The surface this antibody covers is built mostly from helices, with loop and strand residues around them. It offers aromatic rings, neighbouring histidines, a proline and a mix of polar, acidic and basic side chains. It belongs to a DUF4248 domain-containing protein from Bacteroidales, and the sequence may represent just one domain of that protein.

Here is the target: MRQTKCIIVHLTGKRKTLAFGSIAAIFHHLTPEQVGCGYDYLRRAGLSGGGTVVTKRAIIQQTTLLTAPRGAGDGADD

And here is the starting antibody Fv: VH: QVQLVQSGAEVKKPGASVKVSCKAFGYTFTDHTIHWVRQAPGQGLEWVGWISPKDGWTNYAQKFQGRVTMTRDTSISTAYMELSRLRSDDTAVYYCARADLDSTTLGIWGQGTMVTVSS VL: DIQMTQSPSSVSASVGDRVTIACRASESVEDDLNWYQQRPGKAPQLLIYAADNLESGVPSRFSGSGSGTDFTLTINSLQPEDFATYYCQQDDLIPYTFGGGTKLEIK

Here is the predicted structure of the unmutated complex.
């Protein structure tokens, strides 16, 4: 069973929430100044263990993107 | 007192590479991202990318992916931008700029480095 | 990428005039919009950040307004030293993007 990692970034000053597939994806779209921390800080922060990182600018959490199996809404499978 | 001082003008032939330096003074170099912005003669401003001096993380605008490399040397508070496989349309003034503390704004700019690419 | 469209591309005005420059984003950038002044042969200089905040040391005759997609830089009582090119720039998402510039010529 493959689960899709999702990292949620809530930019507290903006009241805006963005979802990313990886820490690297965060810094493809946002700068450390926007997030309130850098790439190495987040890699060390234990997000995969269910931890929450809180900065001056953001609340950052890793979670699992839950999806429906393709074809699951089609009928009585399972 | 806070300033960014860039290396001198460069003249290059097509296909060559150029490496521009940006030395920081008057602040803690690792606390602020450095952005690179270029301006072709008579044209507007174009963002090239940024580097975090603290951890070396970089991000480049799509059009420069594969041709630009940004590095830094924290021991001498200096950021670098190297652009390879130069073309005549890479002729521009290249600026480094610093983000303000805890801000996205680019409040401090270097004087610019003219890079001329001609045969 | 967020495209920034700036108008007019140039304007000619007299000392004492009020000048307004427009900037439009292709999608909302909220208030993440900066204005820069660039004098000939010089690096850009930050004037306005976060749509309407005046940078330290910038004369009060400069002001910014707008949010979302539509933004305006206003210069009240134009002075001879205001001859320059003005750029808007969004810093909501990377890549940061700039407007095409507005060249202000003073008669």
């Amino acid at each position: 069973m493959r689960q899709t990692k999702c990292i949620i970034v809530h930019l507290t000053g903006k009241r805006k929430t963005l979802a990313f597939g990886s820490i690297a994806a965060i810094f493809h779209h946002l700068t450390p100044e926007q997030v309130g921390c850098g790439y190495d800080y987040l890699r060390r922060a234990g997000l995969s263990g269910g931890g929450t990182v809180v900065t001056k600018r953001a609340i950052i959490q890793q979670t699992t993107l839950l999806t429906a199996p393709r074809g699951a809404g089609d009928g009585a499978d399972d | 007192q806070v300033q960014l001082v860039q290396s001198g003008a460069e003249v290059k032939k097509p296909g060559a590479s150029v490496k521009v330096s940006c030395k920081a003074f008057g602040y803690t170099f690792t606390d602020h991202t450095i952005h690179w912005v270029r301006q072709a003669p008579g044209q507007g401003l174009e963002w090239v990318g940024w580097i975090s001096p603290k951890d070396g993380w970089t991000n480049y605008a799509q059009k420069f992916q594969g041709r630009v490399t940004m590095t830094r040397d924290t021991s001498i508070s200096t950021a670098y931008m190297e652009l390879s496989r130069l073309r005549s349309d890479d002729t521009a003034v290249y600026y480094c700029a610093r983000a303000d503390l805890d801000s996205t704004t680019l409040g401090i700019w270097g004087q610019g480095t003219m890079v001329t690419v001609s045969s | 990428d967020i495209q920034m469209t700036q108008s007019p591309s140039s304007v000619s005005a007299s000392v004492g005039d009020r000048v307004t420059i427009a900037c439009r984003a292709s999608e909302s950038v909220e208030d993440d919009l900066n204005w820069y002044q660039q004098r000939p042969g010089k690096a850009p200089q930050l004037l306005i950040y976060a749509a309407d905040n005046l940078e330290s040391g910038v004369p009060s005759r400069f002001s910014g307004s707008g949010s979302g997609t539509d933004f305006t830089l206003t210069i009240n009582s134009l002075q001879p030293e205001d001859f320059a090119t003005y750029y808007c720039q969004q810093d909501d998402l990377i890549p940061y993007t700039f407007g095409g510039g507005t060249k202000l010529e003073i008669k």

Every structure and binding effect described here is computed, and none is measured. Antibody residues carry HC for the heavy chain or LC for the light chain, and residues without a prefix belong to the target. Numbering runs sequentially along each chain and follows no antibody scheme.

At the start, HC T33 lies against the target's P32 and E33. In CDR-H2, HC W50 and HC W57 share F27, while HC D55 sits by D40. CDR-H3 reaches E33, Q34, K56 and R57. On the light chain, acidic residues pair with K14 and K16, and CDR-L3 runs past H28, H29 and Q34. Each step mutates the best design so far, which we call the incumbent, and is judged against it.

We begin with LC L93S, which gives a poorer predicted binder. In the starting design, this CDR-L3 leucine rests against H29. Serine is much shorter and polar, so it may give up that cover for the histidine ring. The mutant cannot be placed on the target with confidence, however, so the explanation is a guess. We keep the leucine.

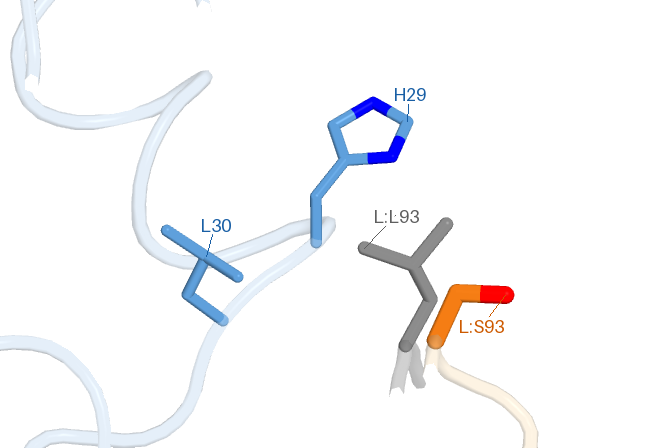
LC L93S beside target H29 and L30, with the old side chain in gray, the new one in orange and target residues in blue. Throughout, dashed lines are the polar contacts of just the one model drawn; the text follows the consensus of the predictions, so the two can differ.

Next comes LC D91N, in the same loop, and predicted binding is much stronger. Aspartate and asparagine both make a backbone hydrogen bond to Q34, so the contacts do not account for the difference. The mutation keeps nearly the same shape while removing a negative charge. One reasonable inference is that a charge is costly to shield from water at this spot, and a neutral amide is easier to accommodate. LC N91 goes into the incumbent.

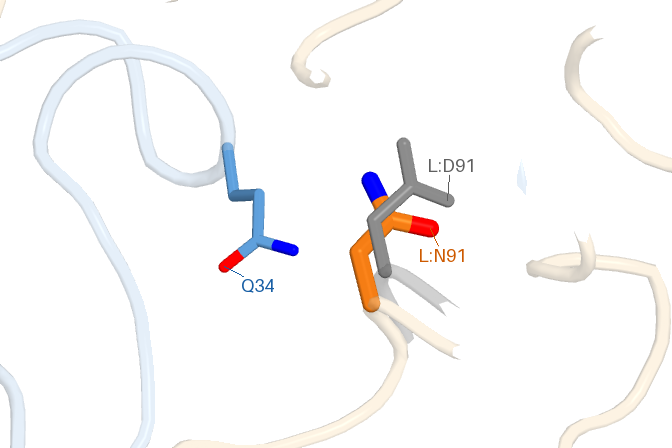
LC D91N, shown with target Q34.

On the heavy chain, HC N59E/D100Y brings a large predicted loss. HC N59, in CDR-H2, hydrogen-bonds to the backbone of F27 and H28, whereas HC D100, in CDR-H3, only grazes E33. Glutamate is longer than asparagine and lacks its hydrogen-bond donor, and tyrosine adds considerable bulk. Either could be the trouble, but the mutations arrive together and yield no reliable model of the complex, so we cannot assign blame. Neither is kept.

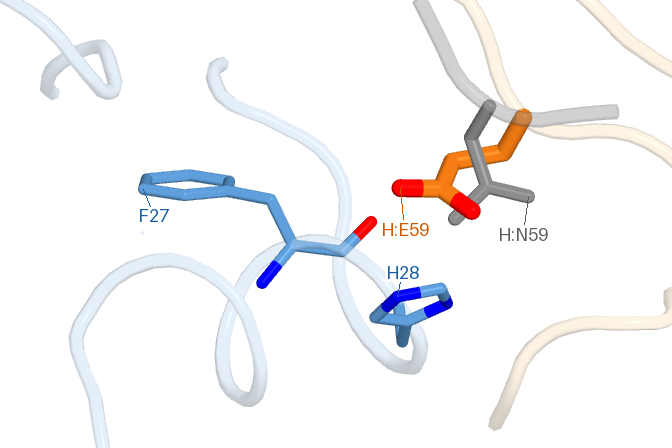
HC N59E, shown with target F27 and H28.

With LC Y96W, at the end of CDR-L3, the design comes out ahead in the prediction. Tyrosine lies against T31, and so does tryptophan. The larger indole ring plausibly fills the space beside that threonine more completely. Nearby, LC L93 loses its contact with H29, so the overall result can improve even as an individual contact disappears. The incumbent now carries LC D91N/Y96W.

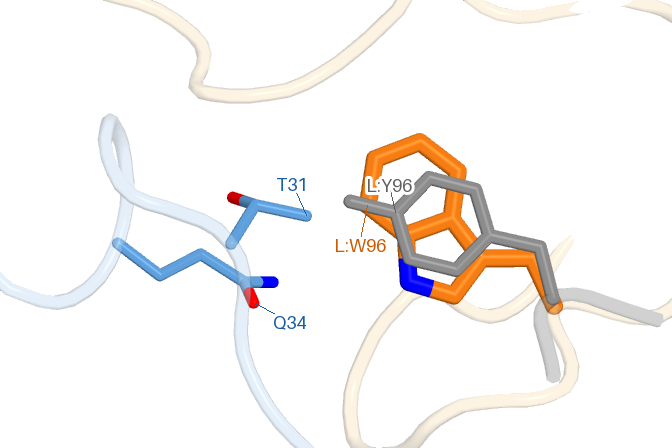
LC Y96W, shown with target T31 and Q34.

The step to HC W57L leaves predicted binding essentially unchanged. This CDR-H2 tryptophan touches A24, F27 and Y39. Leucine no longer reaches A24, but it stays against both aromatic rings. That suggests the useful job here is hydrophobic contact with F27 and Y39, which a smaller aliphatic side chain can also supply. With nothing gained, the tryptophan stays.

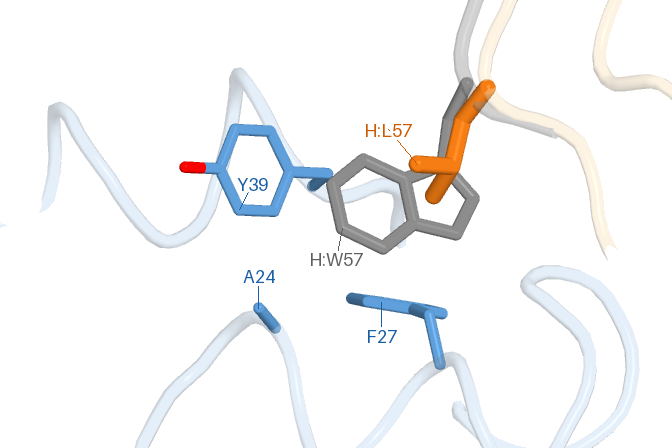
HC W57L, shown with target A24, F27 and Y39.

Now take LC E30D/N91S, for which predicted binding is reduced. In CDR-L1, LC E30 both lies along K16 and forms a salt bridge with it. The shorter aspartate keeps the bridge and loses the packing. Serine at LC 91 preserves the backbone hydrogen bond to Q34, and LC L93 regains its contact with H29. Both mutations shorten a side chain, so a looser fit is a possible cause, though we cannot say at which site. The incumbent stands.

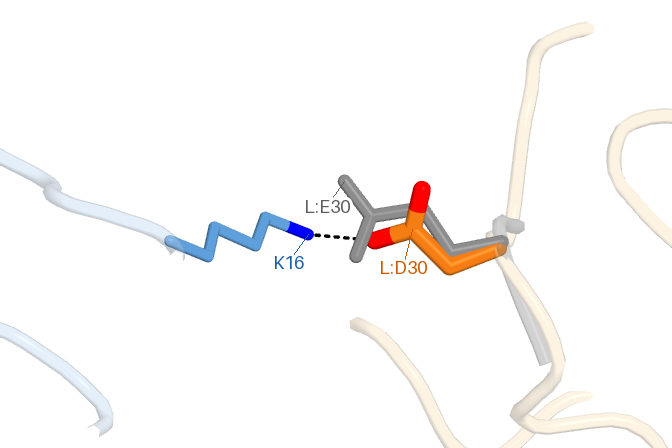
LC E30D, shown with target K16.

LC D92T, back in CDR-L3, comes out about level in the prediction. The aspartate forms a salt bridge with K16, and threonine replaces it with a hydrogen bond to the same lysine. A neutral hydroxyl appears to be an adequate partner, perhaps because LC E30 already offers K16 a negative charge. The incumbent keeps its aspartate at this step.

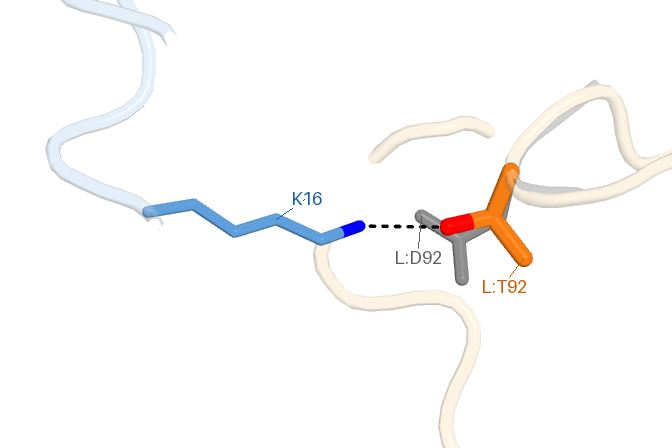
LC D92T, shown with target K16.

When we make LC W96T, predicted binding is weaker. The tryptophan's contact with T31 goes, and threonine finds no lasting contact with the target. The surroundings also shift. HC L101 and HC D102 lose their backbone hydrogen bonds to R57, and HC T104 leaves E33. In exchange, HC D102 forms a salt bridge with R57, HC T104 meets T31, and LC D92 gains a backbone hydrogen bond to Q34, apparently without making up the difference. Tryptophan outranks both tyrosine and threonine here, which fits a site that rewards a broad ring, and it stays.

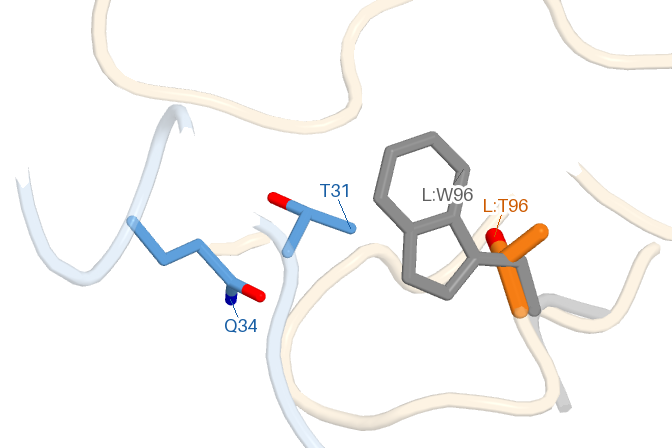
LC W96T, shown with target T31 and Q34.

HC D55R reverses a charge in CDR-H2, and it comes out behind in the prediction. The aspartate sits close to the like-charged D40, but it also hydrogen-bonds to the backbone of Y39 and D40. Arginine makes a salt bridge with D40 and leans on Y39, while giving up those backbone bonds and approaching the positive R43. The pose shifts too. HC T33 and HC W50 lose P32, and HC N59 loses its bond to the F27 backbone, as HC W50 picks up H29 and L30 and HC L101 picks up E33. The likely lesson is that a short side chain anchored to the backbone can be worth more than a new charge pair. We retain the aspartate.

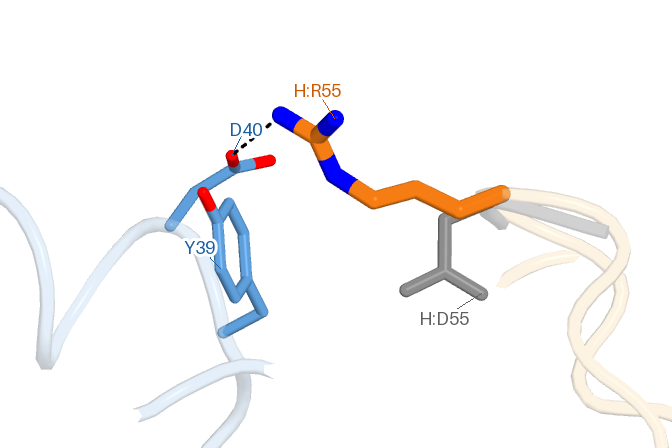
HC D55R, shown with target Y39 and D40, with the old binder laid onto the new pose.

Trimming CDR-L3 with LC I94V makes no appreciable difference to predicted binding. Isoleucine and valine both sit against H29, and both make a backbone-to-backbone hydrogen bond with it. The extra carbon of isoleucine therefore seems to contribute little. The incumbent is unchanged.

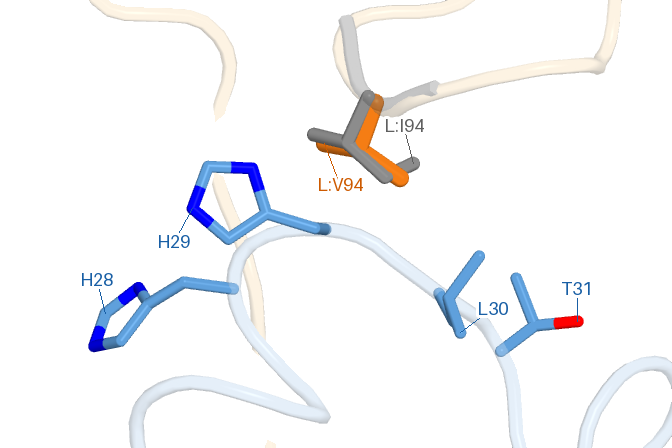
LC I94V, shown with target H28, H29, L30 and T31.

In CDR-H1, HC T33L makes a far poorer predicted binder. Threonine fits against P32 and E33, and it hydrogen-bonds to E33 through both its backbone and its side chain. Leucine keeps the packing and the backbone bond, and even reaches T31, but it has no hydroxyl to offer the glutamate. Elsewhere, HC W57 loses A24, HC N59 loses its bond to the H28 backbone and HC A99 loses E33, although LC L93 returns to H29. Probably the larger, nonpolar side chain both deprives E33 of a partner and unsettles its neighbours. Threonine stays.

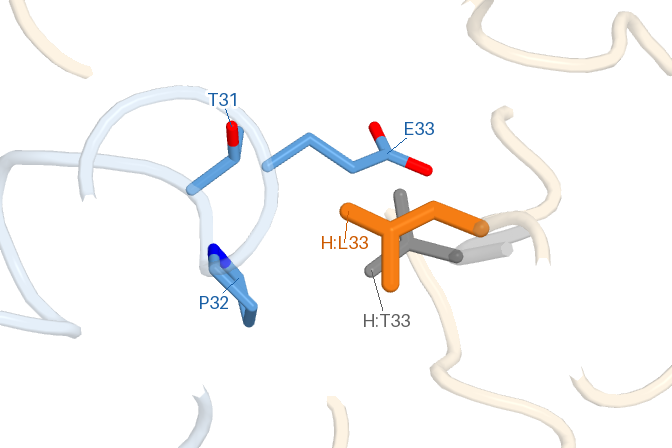
HC T33L, shown with target T31, P32 and E33.

The pair LC D92T/I94S delivers a predicted gain. As before, threonine at LC 92 trades the salt bridge with K16 for a hydrogen bond. Serine at LC 94 keeps the packing and the backbone-to-backbone bond with H29, and its hydroxyl adds a hydrogen bond to the H29 backbone. Because LC D92T alone is neutral on this same incumbent, the serine is the likelier source of the gain. It is never tested alone, though, so the two may cooperate. Both mutations join the incumbent.

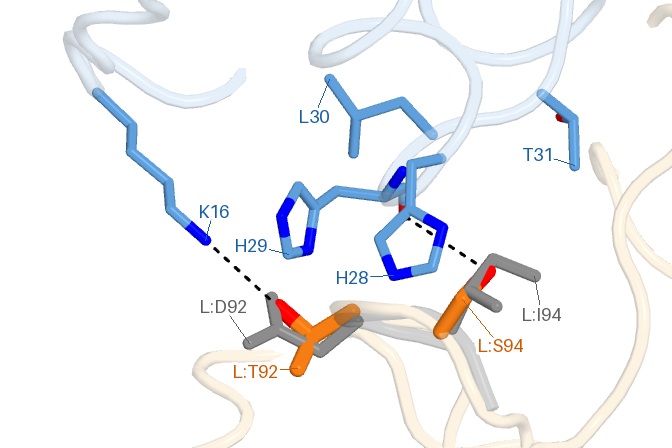
LC D92T/I94S, shown with target K16, H28, H29, L30 and T31.

For HC D100N/T104Q, both in CDR-H3, predicted binding is about the same. HC 100 only brushes E33, whether it is aspartate or asparagine. HC T104 lies against E33, Q34 and R57. Glutamine keeps E33 and Q34 and adds a hydrogen bond to the E33 backbone, but it lets go of R57, and HC D102 loses its backbone bond to that arginine. The gains and losses may simply cancel. Neither mutation is carried forward.

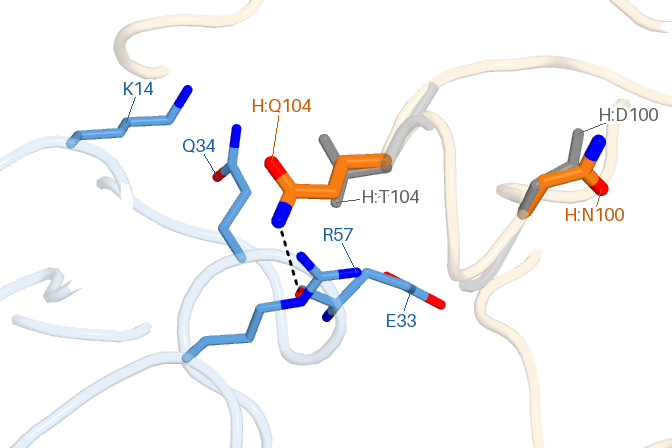
HC D100N/T104Q, shown with target K14, E33, Q34 and R57.

We return to CDR-H2 with HC D55Y, and the result is a predicted loss. Tyrosine still touches D40 and removes the like-charge pairing, but the hydrogen bonds to the Y39 and D40 backbone disappear. Arginine and tyrosine are very different replacements, yet both forfeit these bonds and both fall behind. That strengthens the inference that the bonds outweigh the repulsion, and HC D55 remains.

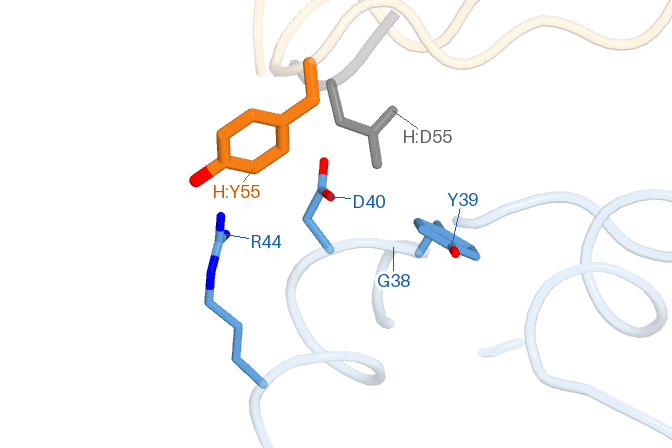
HC D55Y, shown with target G38, Y39, D40 and R44.

In CDR-L1, LC E30M/D32G weakens predicted binding. Methionine still lies along K16 but cannot form the glutamate's salt bridge. LC D32 both presses against K14 and pairs with its charge, whereas glycine hardly reaches it. LC T92 also loses its hydrogen bond to K16. Taking acidic partners away from these lysines is the natural explanation, although we cannot divide the cost between the mutations. Both are set aside.

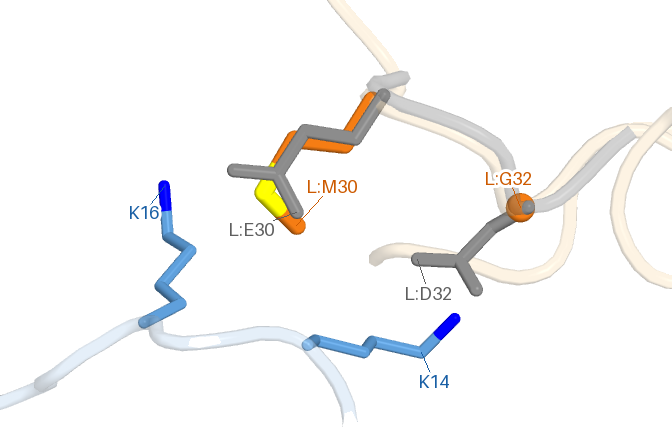
LC E30M/D32G, shown with target K14 and K16.

The best design of the series is therefore LC D91N/D92T/I94S/Y96W, with the heavy chain unchanged. It is a far better predicted binder than the start, and its interface is modelled with confidence.

Here is its sequence: VH: QVQLVQSGAEVKKPGASVKVSCKAFGYTFTDHTIHWVRQAPGQGLEWVGWISPKDGWTNYAQKFQGRVTMTRDTSISTAYMELSRLRSDDTAVYYCARADLDSTTLGIWGQGTMVTVSS VL: DIQMTQSPSSVSASVGDRVTIACRASESVEDDLNWYQQRPGKAPQLLIYAADNLESGVPSRFSGSGSGTDFTLTINSLQPEDFATYYCQQNTLSPWTFGGGTKLEIK

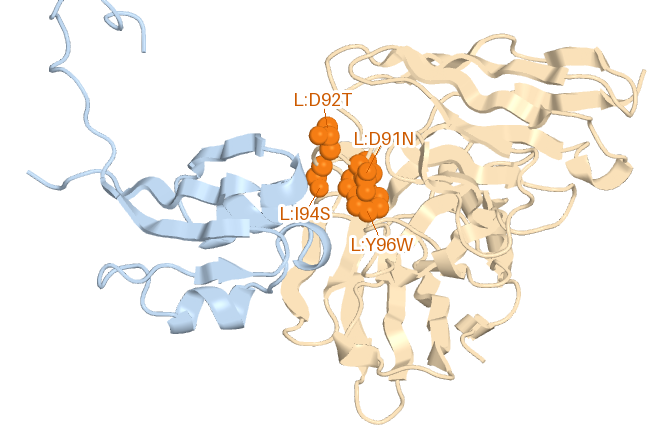
The whole final complex, with the target in pale blue, the binder in pale orange and the side chains of LC D91N/D92T/I94S/Y96W as orange spheres.

So what does this target want? In CDR-L3, the predictions favor a neutral amide at LC 91 beside Q34 and a large aromatic ring at LC 96 against T31. They also favor a small hydroxyl side chain at LC 94 that reaches the H29 backbone, at least alongside threonine at LC 92. In CDR-L1, they favor keeping the acidic residues that face K14 and K16. On the heavy chain, they favor a compact hydrogen-bond donor at HC 33 for E33, and aspartate at HC 55 for the backbone of Y39 and D40.

There is some latitude, since leucine at HC 57, valine at LC 94 and threonine at LC 92 each leave predicted binding about where it is. The predictions argue against leucine at HC 33, bulky replacements at HC 55, and small polar residues at LC 96 or, with less structural support, LC 93. They also disfavor HC N59E/D100Y and LC E30D/N91S as pairs. Before removing an apparent charge clash or adding hydrophobic contact on this surface, check which hydrogen bonds the existing side chain would take with it.